# Side-chain replacements in a nanobody modelled against SycN

The target is SycN, a type III secretion chaperone from Gammaproteobacteria: MGIELVLDELAYLWGIPLSLEKGAIQIIGKDGSEWFLECPDDSGLLTIHTSLGLRPETVKEYQYWLSLNTNRSKLSFSWVGLQKGIVCLGVSLPSEFLDATLLSNLFDNLYELRENLIQH

The starting nanobody, numbered sequentially along its chain, is: EVQLQESGGGLVQAGGSLRLSCAASGSIFSIYLMGWYRQAPGKQREVVAVIFANGLTLYVDSVKGRFTISRDNAKNTVYLQMNSLKPEDTAVYYCNVDLFGGPLRNEWGKGTLVTVSS

All structures and outcomes below come from a structural model and, though plausible, remain unverified by experiment.

## 1. Asp98Gly and Leu104Tyr

The first parent, or best design so far, is the starting nanobody. In its CDR3, Asp98 rests against target Leu45, while Leu104 makes no lasting contact. With both replaced, predicted binding is greatly reduced, and the parent is kept. The model cannot place the variant reliably. Glycine may loosen the loop, or tyrosine may crowd it.

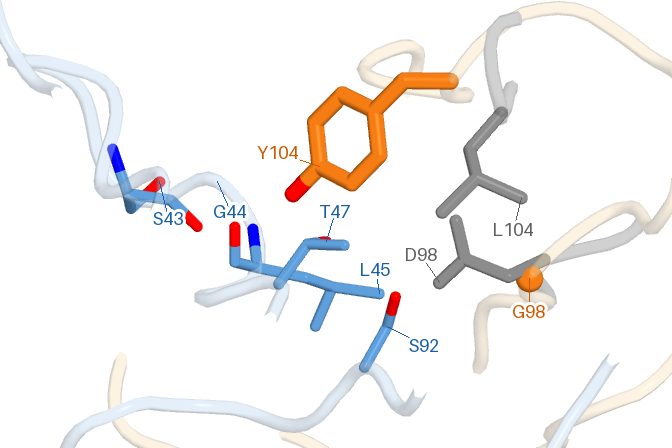
Asp98Gly and Leu104Tyr are overlaid on the parent's pose near target Leu45, Thr47 and Ser92, with old side chains gray, new ones orange and target residues blue. Each close-up shows one of several predicted models, with close polar atoms joined by dashes; the text follows the consensus of the predictions, so the two can differ.

## 2. Tyr32Ile and Leu104Gln

Tyr32, in CDR1, hydrogen-bonds to the backbone of target Phe77 and Ser92 and lies against both, as well as Ser78 and Trp79. Its replacement accompanies another at the uninvolved Leu104. The modelled interface deteriorates sharply, leaving no dependable pose. Isoleucine lacks tyrosine's ring and hydroxyl, a plausible cause, although Gln104 may contribute.

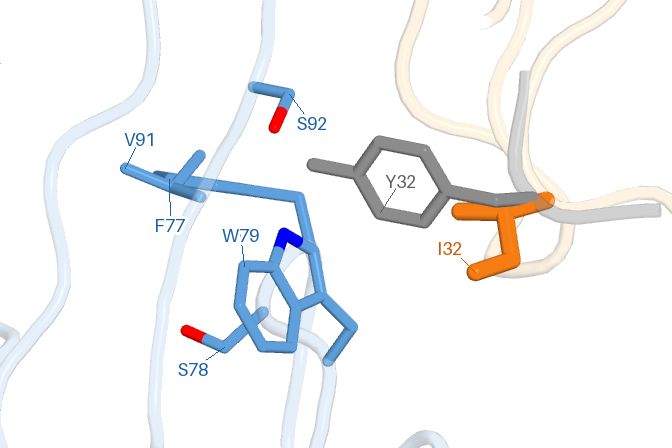
Tyr32Ile is overlaid on the parent's pose beside target Phe77, Trp79 and Ser92.

## 3. Tyr32Ile and Asn106Gln

The same replacement of Tyr32 is paired with a lengthening of CDR3 Asn106, which only grazes target Gly44. The pair is predicted to be strongly deleterious. Again the complex is uncertain, and suspicion falls on the replacement shared with design 2.

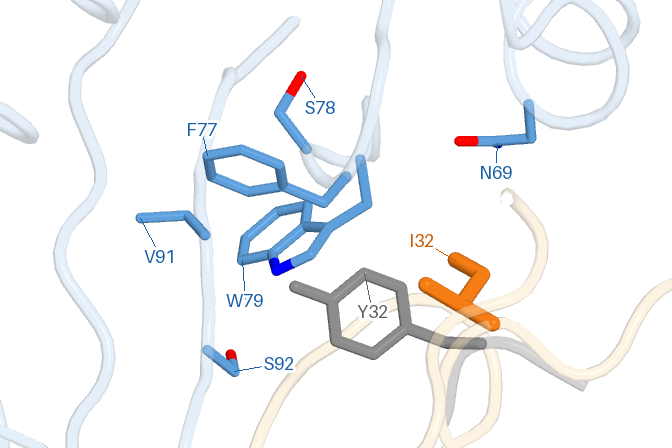
Tyr32Ile is shown with target Phe77, Ser78, Trp79 and Ser92.

## 4. Tyr32Met

Here only Tyr32 changes, exchanging the side chain that bridges target Phe77 and Ser92 for a flexible, nonpolar one. Predicted binding falls steeply, and no reliable pose emerges. Changing this position is therefore enough to disrupt the model, probably because methionine reproduces neither the flat ring nor its hydrogen-bonding hydroxyl.

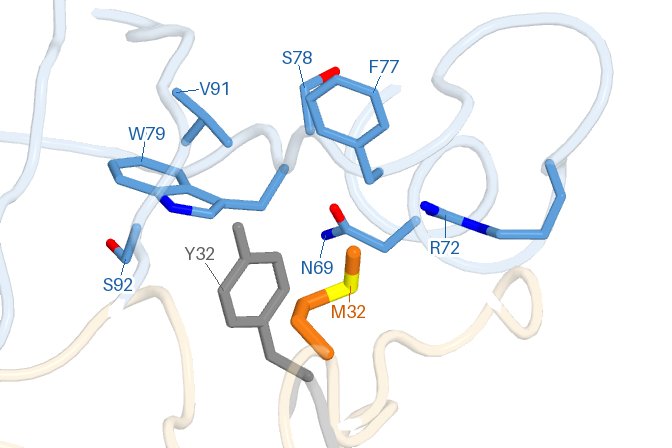
Tyr32Met is shown among target Phe77, Trp79 and Ser92.

## 5. Tyr32Thr and Leu33Asn

Two CDR1 neighbours become small and polar: Tyr32, beside target Phe77 and Ser92, and Leu33, which touches target Leu45. The modelled interface deteriorates severely, with no settled arrangement of the chains. Threonine retains a hydroxyl but is probably too short to reach tyrosine's partners. The effect of Asn33 cannot be separated.

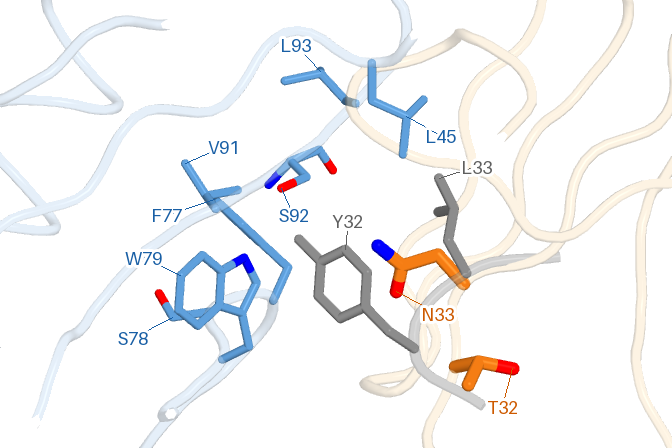
Tyr32Thr and Leu33Asn are overlaid on the parent's pose near target Leu45, Phe77 and Ser92.

## 6. Tyr32Ile and Asn54Gln

Tyr32 is now replaced alongside CDR2 Asn54, which hydrogen-bonds to target Ser76 and also contacts Arg72 and Phe77. This combination is predicted to be highly deleterious and cannot be positioned with confidence. Losing the tyrosine could suffice, so little is learned about glutamine at 54.

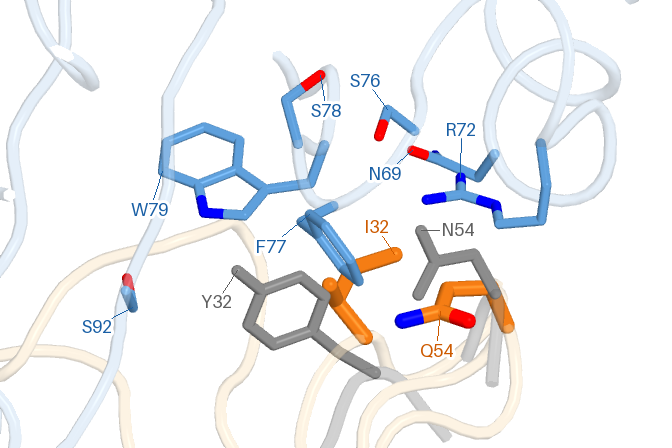
Tyr32Ile and Asn54Gln are shown with target Arg72, Ser76, Phe77 and Ser92.

## 7. Leu33Met

Leu33, the CDR1 contact with target Leu45, becomes an unbranched residue of similar size. Predicted binding is essentially unchanged, and the parent stays. Methionine meets target Leu93 and Pro94 instead, apparently trading one hydrophobic contact for another of similar value.

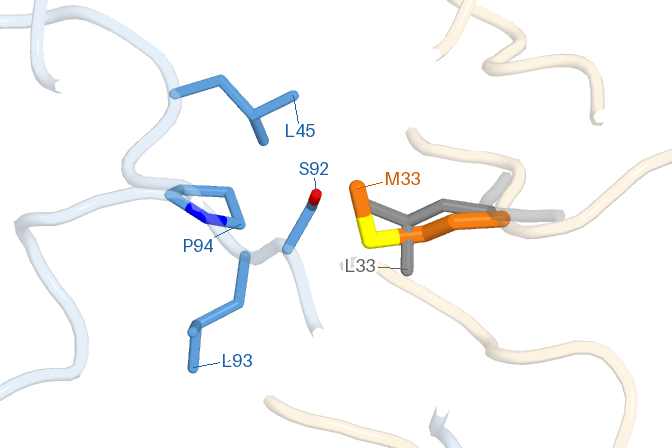
Leu33Met is shown near target Leu45, Leu93 and Pro94.

## 8. Val50Trp and Phe52Leu

In CDR2, Val50 sits against target Pro94 and Phe97, and Phe52 against target Phe77. One grows while the other shrinks. Predicted binding is much reduced, with no trustworthy pose. Tryptophan may be too bulky for the space valine fills, though this pair does not isolate it.

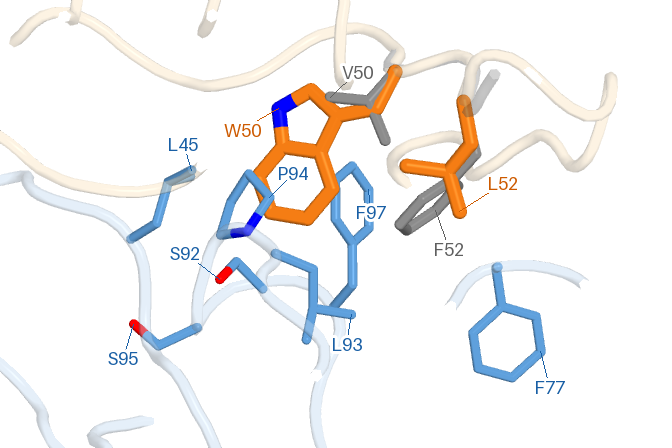
Val50Trp and Phe52Leu are overlaid on the parent's pose by target Phe77, Pro94 and Phe97.

## 9. Leu58Ile and Phe100His

CDR2 Leu58 contacts target Phe97, while CDR3 Phe100 lies against target Asn69 and Trp79. When both are replaced, the modelled interface deteriorates drastically and the pose becomes uncertain. Histidine's smaller, more polar ring may cover Trp79 poorly, or isoleucine's branching may fit Phe97 less well.

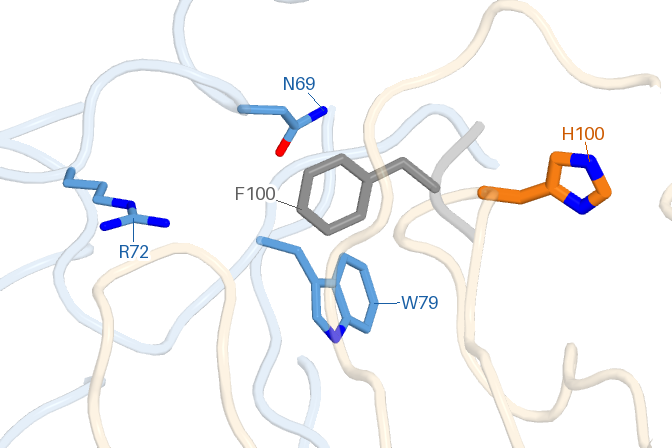
Phe100His is shown beside target Asn69, Arg72 and Trp79.

## 10. Asn54Tyr and Leu56Trp

Large aromatics replace two CDR2 residues: Asn54, the hydrogen-bond partner of target Ser76, and Leu56, which touches target Phe77. The change is predicted to be severely deleterious, and the model finds no convincing complex. Lost hydrogen bonds and crowding around Phe77 are both possible reasons.

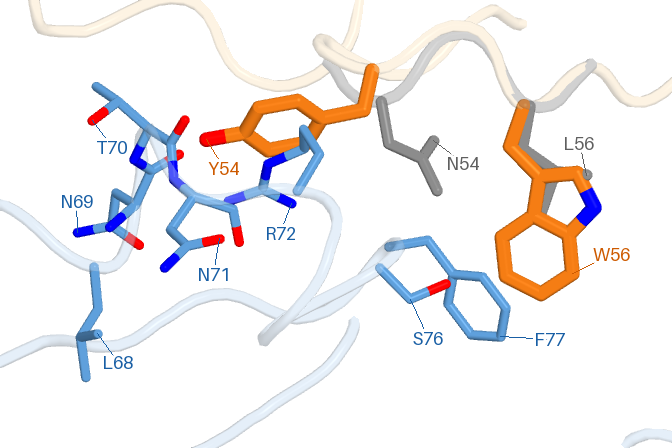
Asn54Tyr and Leu56Trp are overlaid on the parent's pose near target Arg72, Ser76 and Phe77.

## 11. Gly102Pro

Gly102 in CDR3, which has no persistent target contact, becomes the most constrained amino acid. The modelled interface improves, and this design becomes the parent. Pro102 touches target Leu82, and binder Leu104 now rests on target Trp79. Proline probably adds nonpolar surface while holding the loop in a suitable shape.

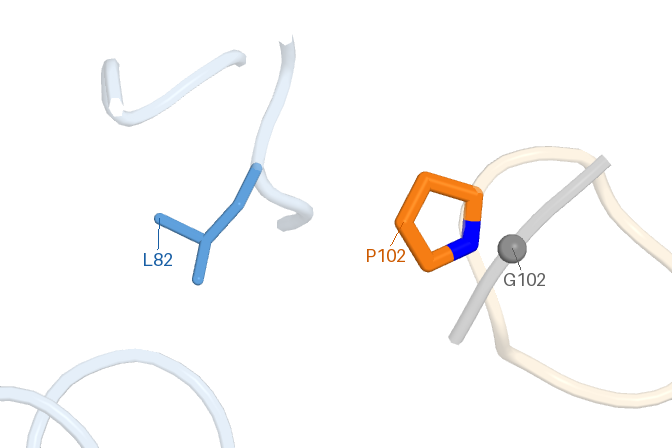
Gly102Pro is shown next to target Leu82.

## 12. Phe29Ser and Leu104Met

In the new parent, CDR1 Phe29 has no stable target contact, whereas Leu104 lies against target Trp79. Replacing both greatly reduces predicted binding and leaves the pose unresolved. Phe29 might support the fold of CDR1, but the contacts do not establish this, and Met104 may share responsibility.

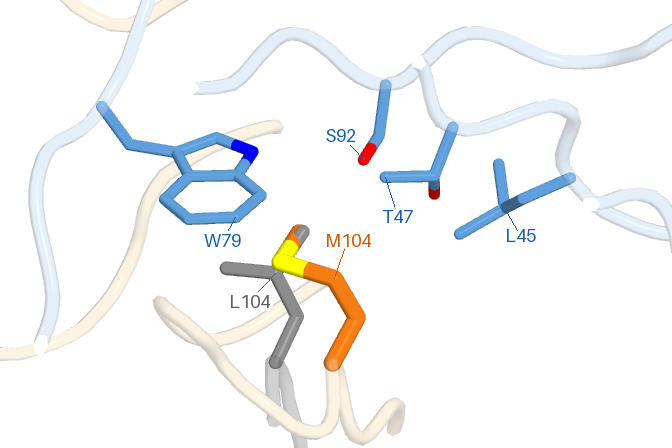
Leu104Met is shown with target Leu45, Thr47, Trp79 and Ser92.

## 13. Leu104Met

Leu104, adjoining target Trp79, is now replaced alone. The replacement is predicted to be deleterious and is not retained. Methionine still reaches Trp79, but binder Asn54 loses its packing against target Ser76 and Phe77, perhaps because the nanobody shifts. The milder loss suggests that Phe29Ser added to the damage in design 12.

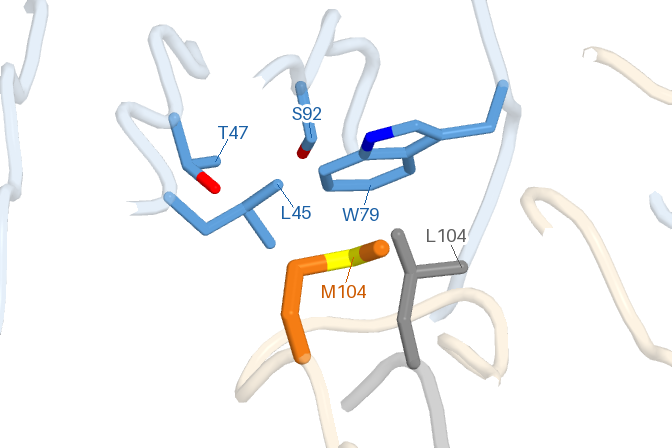
Leu104Met is shown beside target Trp79, with Leu45 and Thr47 nearby.

## 14. Asp98Val and Phe100Tyr

Asp98, next to target Leu45, loses its charge, while Phe100, against target Asn69 and Trp79, gains a hydroxyl. Predicted binding is improved, and both replacements pass into the parent. Each residue keeps the same partners. Valine plausibly suits a leucine neighbour better than a carboxylate does, and tyrosine preserves the aromatic ring, but neither can be credited alone.

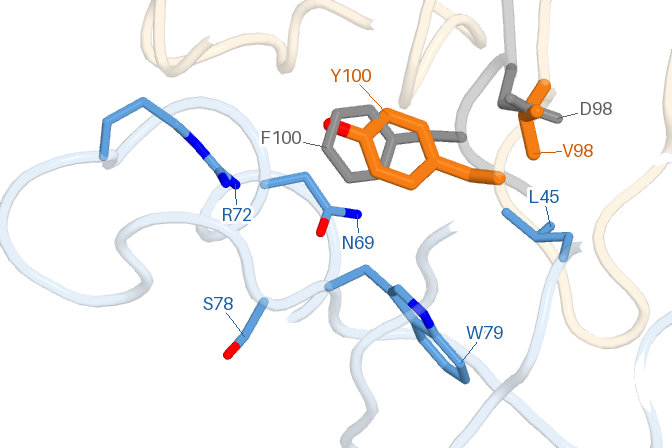
Asp98Val and Phe100Tyr are shown with target Leu45, Asn69, Arg72 and Trp79.

## 15. Phe52Leu and Asn106Gln

Phe52 contacts target Phe77, and in this parent Asn106 hydrogen-bonds to target Asp41 and Ser43. Their joint replacement is predicted to be beneficial, giving a new parent. Leu52 touches both Phe77 and target Leu93, while Gln106 bonds to the Ser43 backbone and reaches target Leu45. Binder Ala53 gains contact with target Arg72, and binder Tyr100 a hydrogen bond to it, although binder Leu56 leaves Phe77.

The smaller leucine may let CDR2 settle differently, but the two effects are not separable. Both replacements appeared in rejected designs, which points toward their companions, Tyr32Ile and Val50Trp, although the parent has also changed.

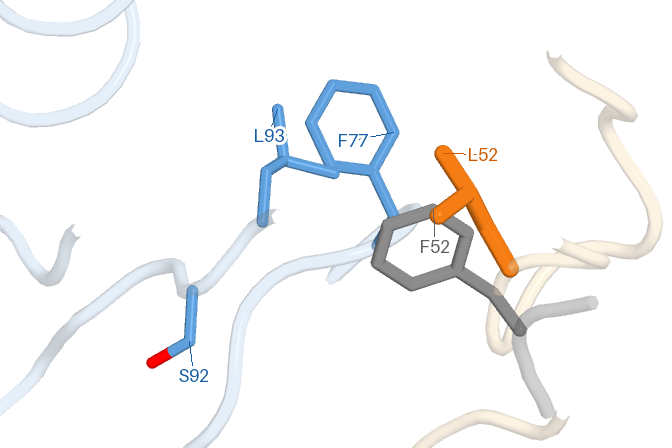
Phe52Leu is shown among target Phe77, Ser92 and Leu93.

## 16. Leu33Met and Ala53Ser

Leu33 now only brushes target Ser92, and Ala53 in CDR2 lies against target Arg72. With both replaced, predicted binding is about the same, so the parent stands. Met33 again finds target Leu93 and Pro94. Ser53 hydrogen-bonds to Arg72 while binder Tyr100 loses its bond to that residue, so gain and loss may cancel.

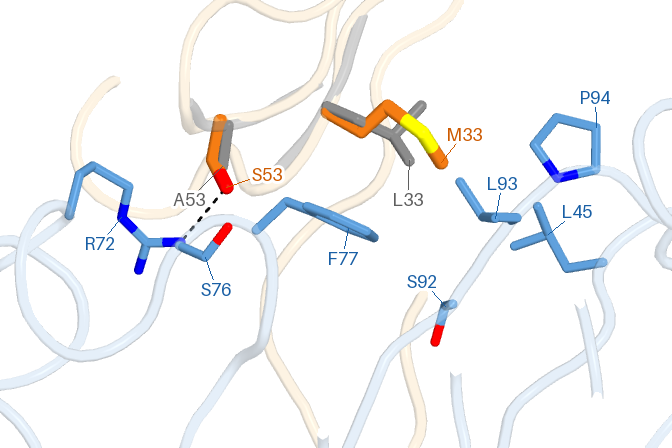
Leu33Met and Ala53Ser are shown with target Arg72, Ser92, Leu93 and Pro94.

## 17. Ala53Ser

Only Ala53, beside target Arg72, is replaced. Adding this hydroxyl is predicted to be neutral, and it is not adopted. Ser53 again bonds to Arg72 as the bond from binder Tyr100 disappears. The arginine seems simply to switch partners.

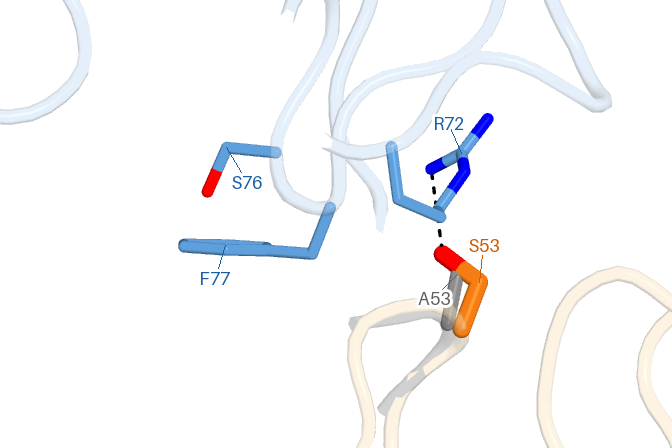
Ala53Ser is shown near target Arg72, Ser76 and Phe77.

## The best design and what SycN favors

Design 15 is the best overall, carrying Phe52Leu, Asp98Val, Phe100Tyr, Gly102Pro and Asn106Gln. Its interface is modelled with confidence, and its predicted binding is far better than that of the starting nanobody.

Its sequence is: EVQLQESGGGLVQAGGSLRLSCAASGSIFSIYLMGWYRQAPGKQREVVAVILANGLTLYVDSVKGRFTISRDNAKNTVYLQMNSLKPEDTAVYYCNVVLYGPPLRQEWGKGTLVTVSS

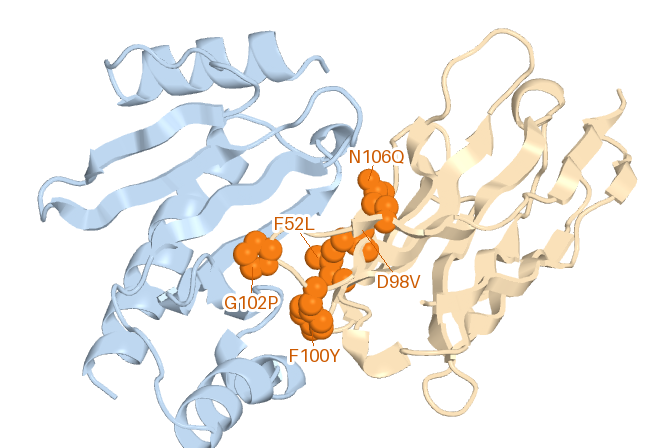
The final complex is shown with the target pale blue, the binder pale orange and the side chains that differ from the start as orange spheres.

The predictions favor tyrosine at binder position 32, bonded to the backbone of target Phe77 and Ser92. Nearby, binder Leu52 covers target Phe77 and Leu93, and Asn54 bonds to target Ser76. Aliphatic side chains at binder positions 47, 50, 58 and 60 surround target Phe97, although none was varied alone.

In CDR3, the model favors proline at 102, which in the final complex contacts target Trp79, Gly81, Leu82, Gln83 and Cys88, and leucine at 104 against Trp79. It also favors, as parts of paired replacements, valine at 98 against target Leu45, tyrosine at 100 against Trp79 and bonded to Asn69 and Arg72, and glutamine at 106 reaching Ser43.

Methionine at 33 and serine at 53 offer no predicted gain. The predictions argue against replacing Tyr32 or putting methionine at 104. Less certainly, since these changes came in pairs, they also discourage glycine at 98, histidine at 100, loss of Phe29, and bulky aromatics at 50, 54 and 56.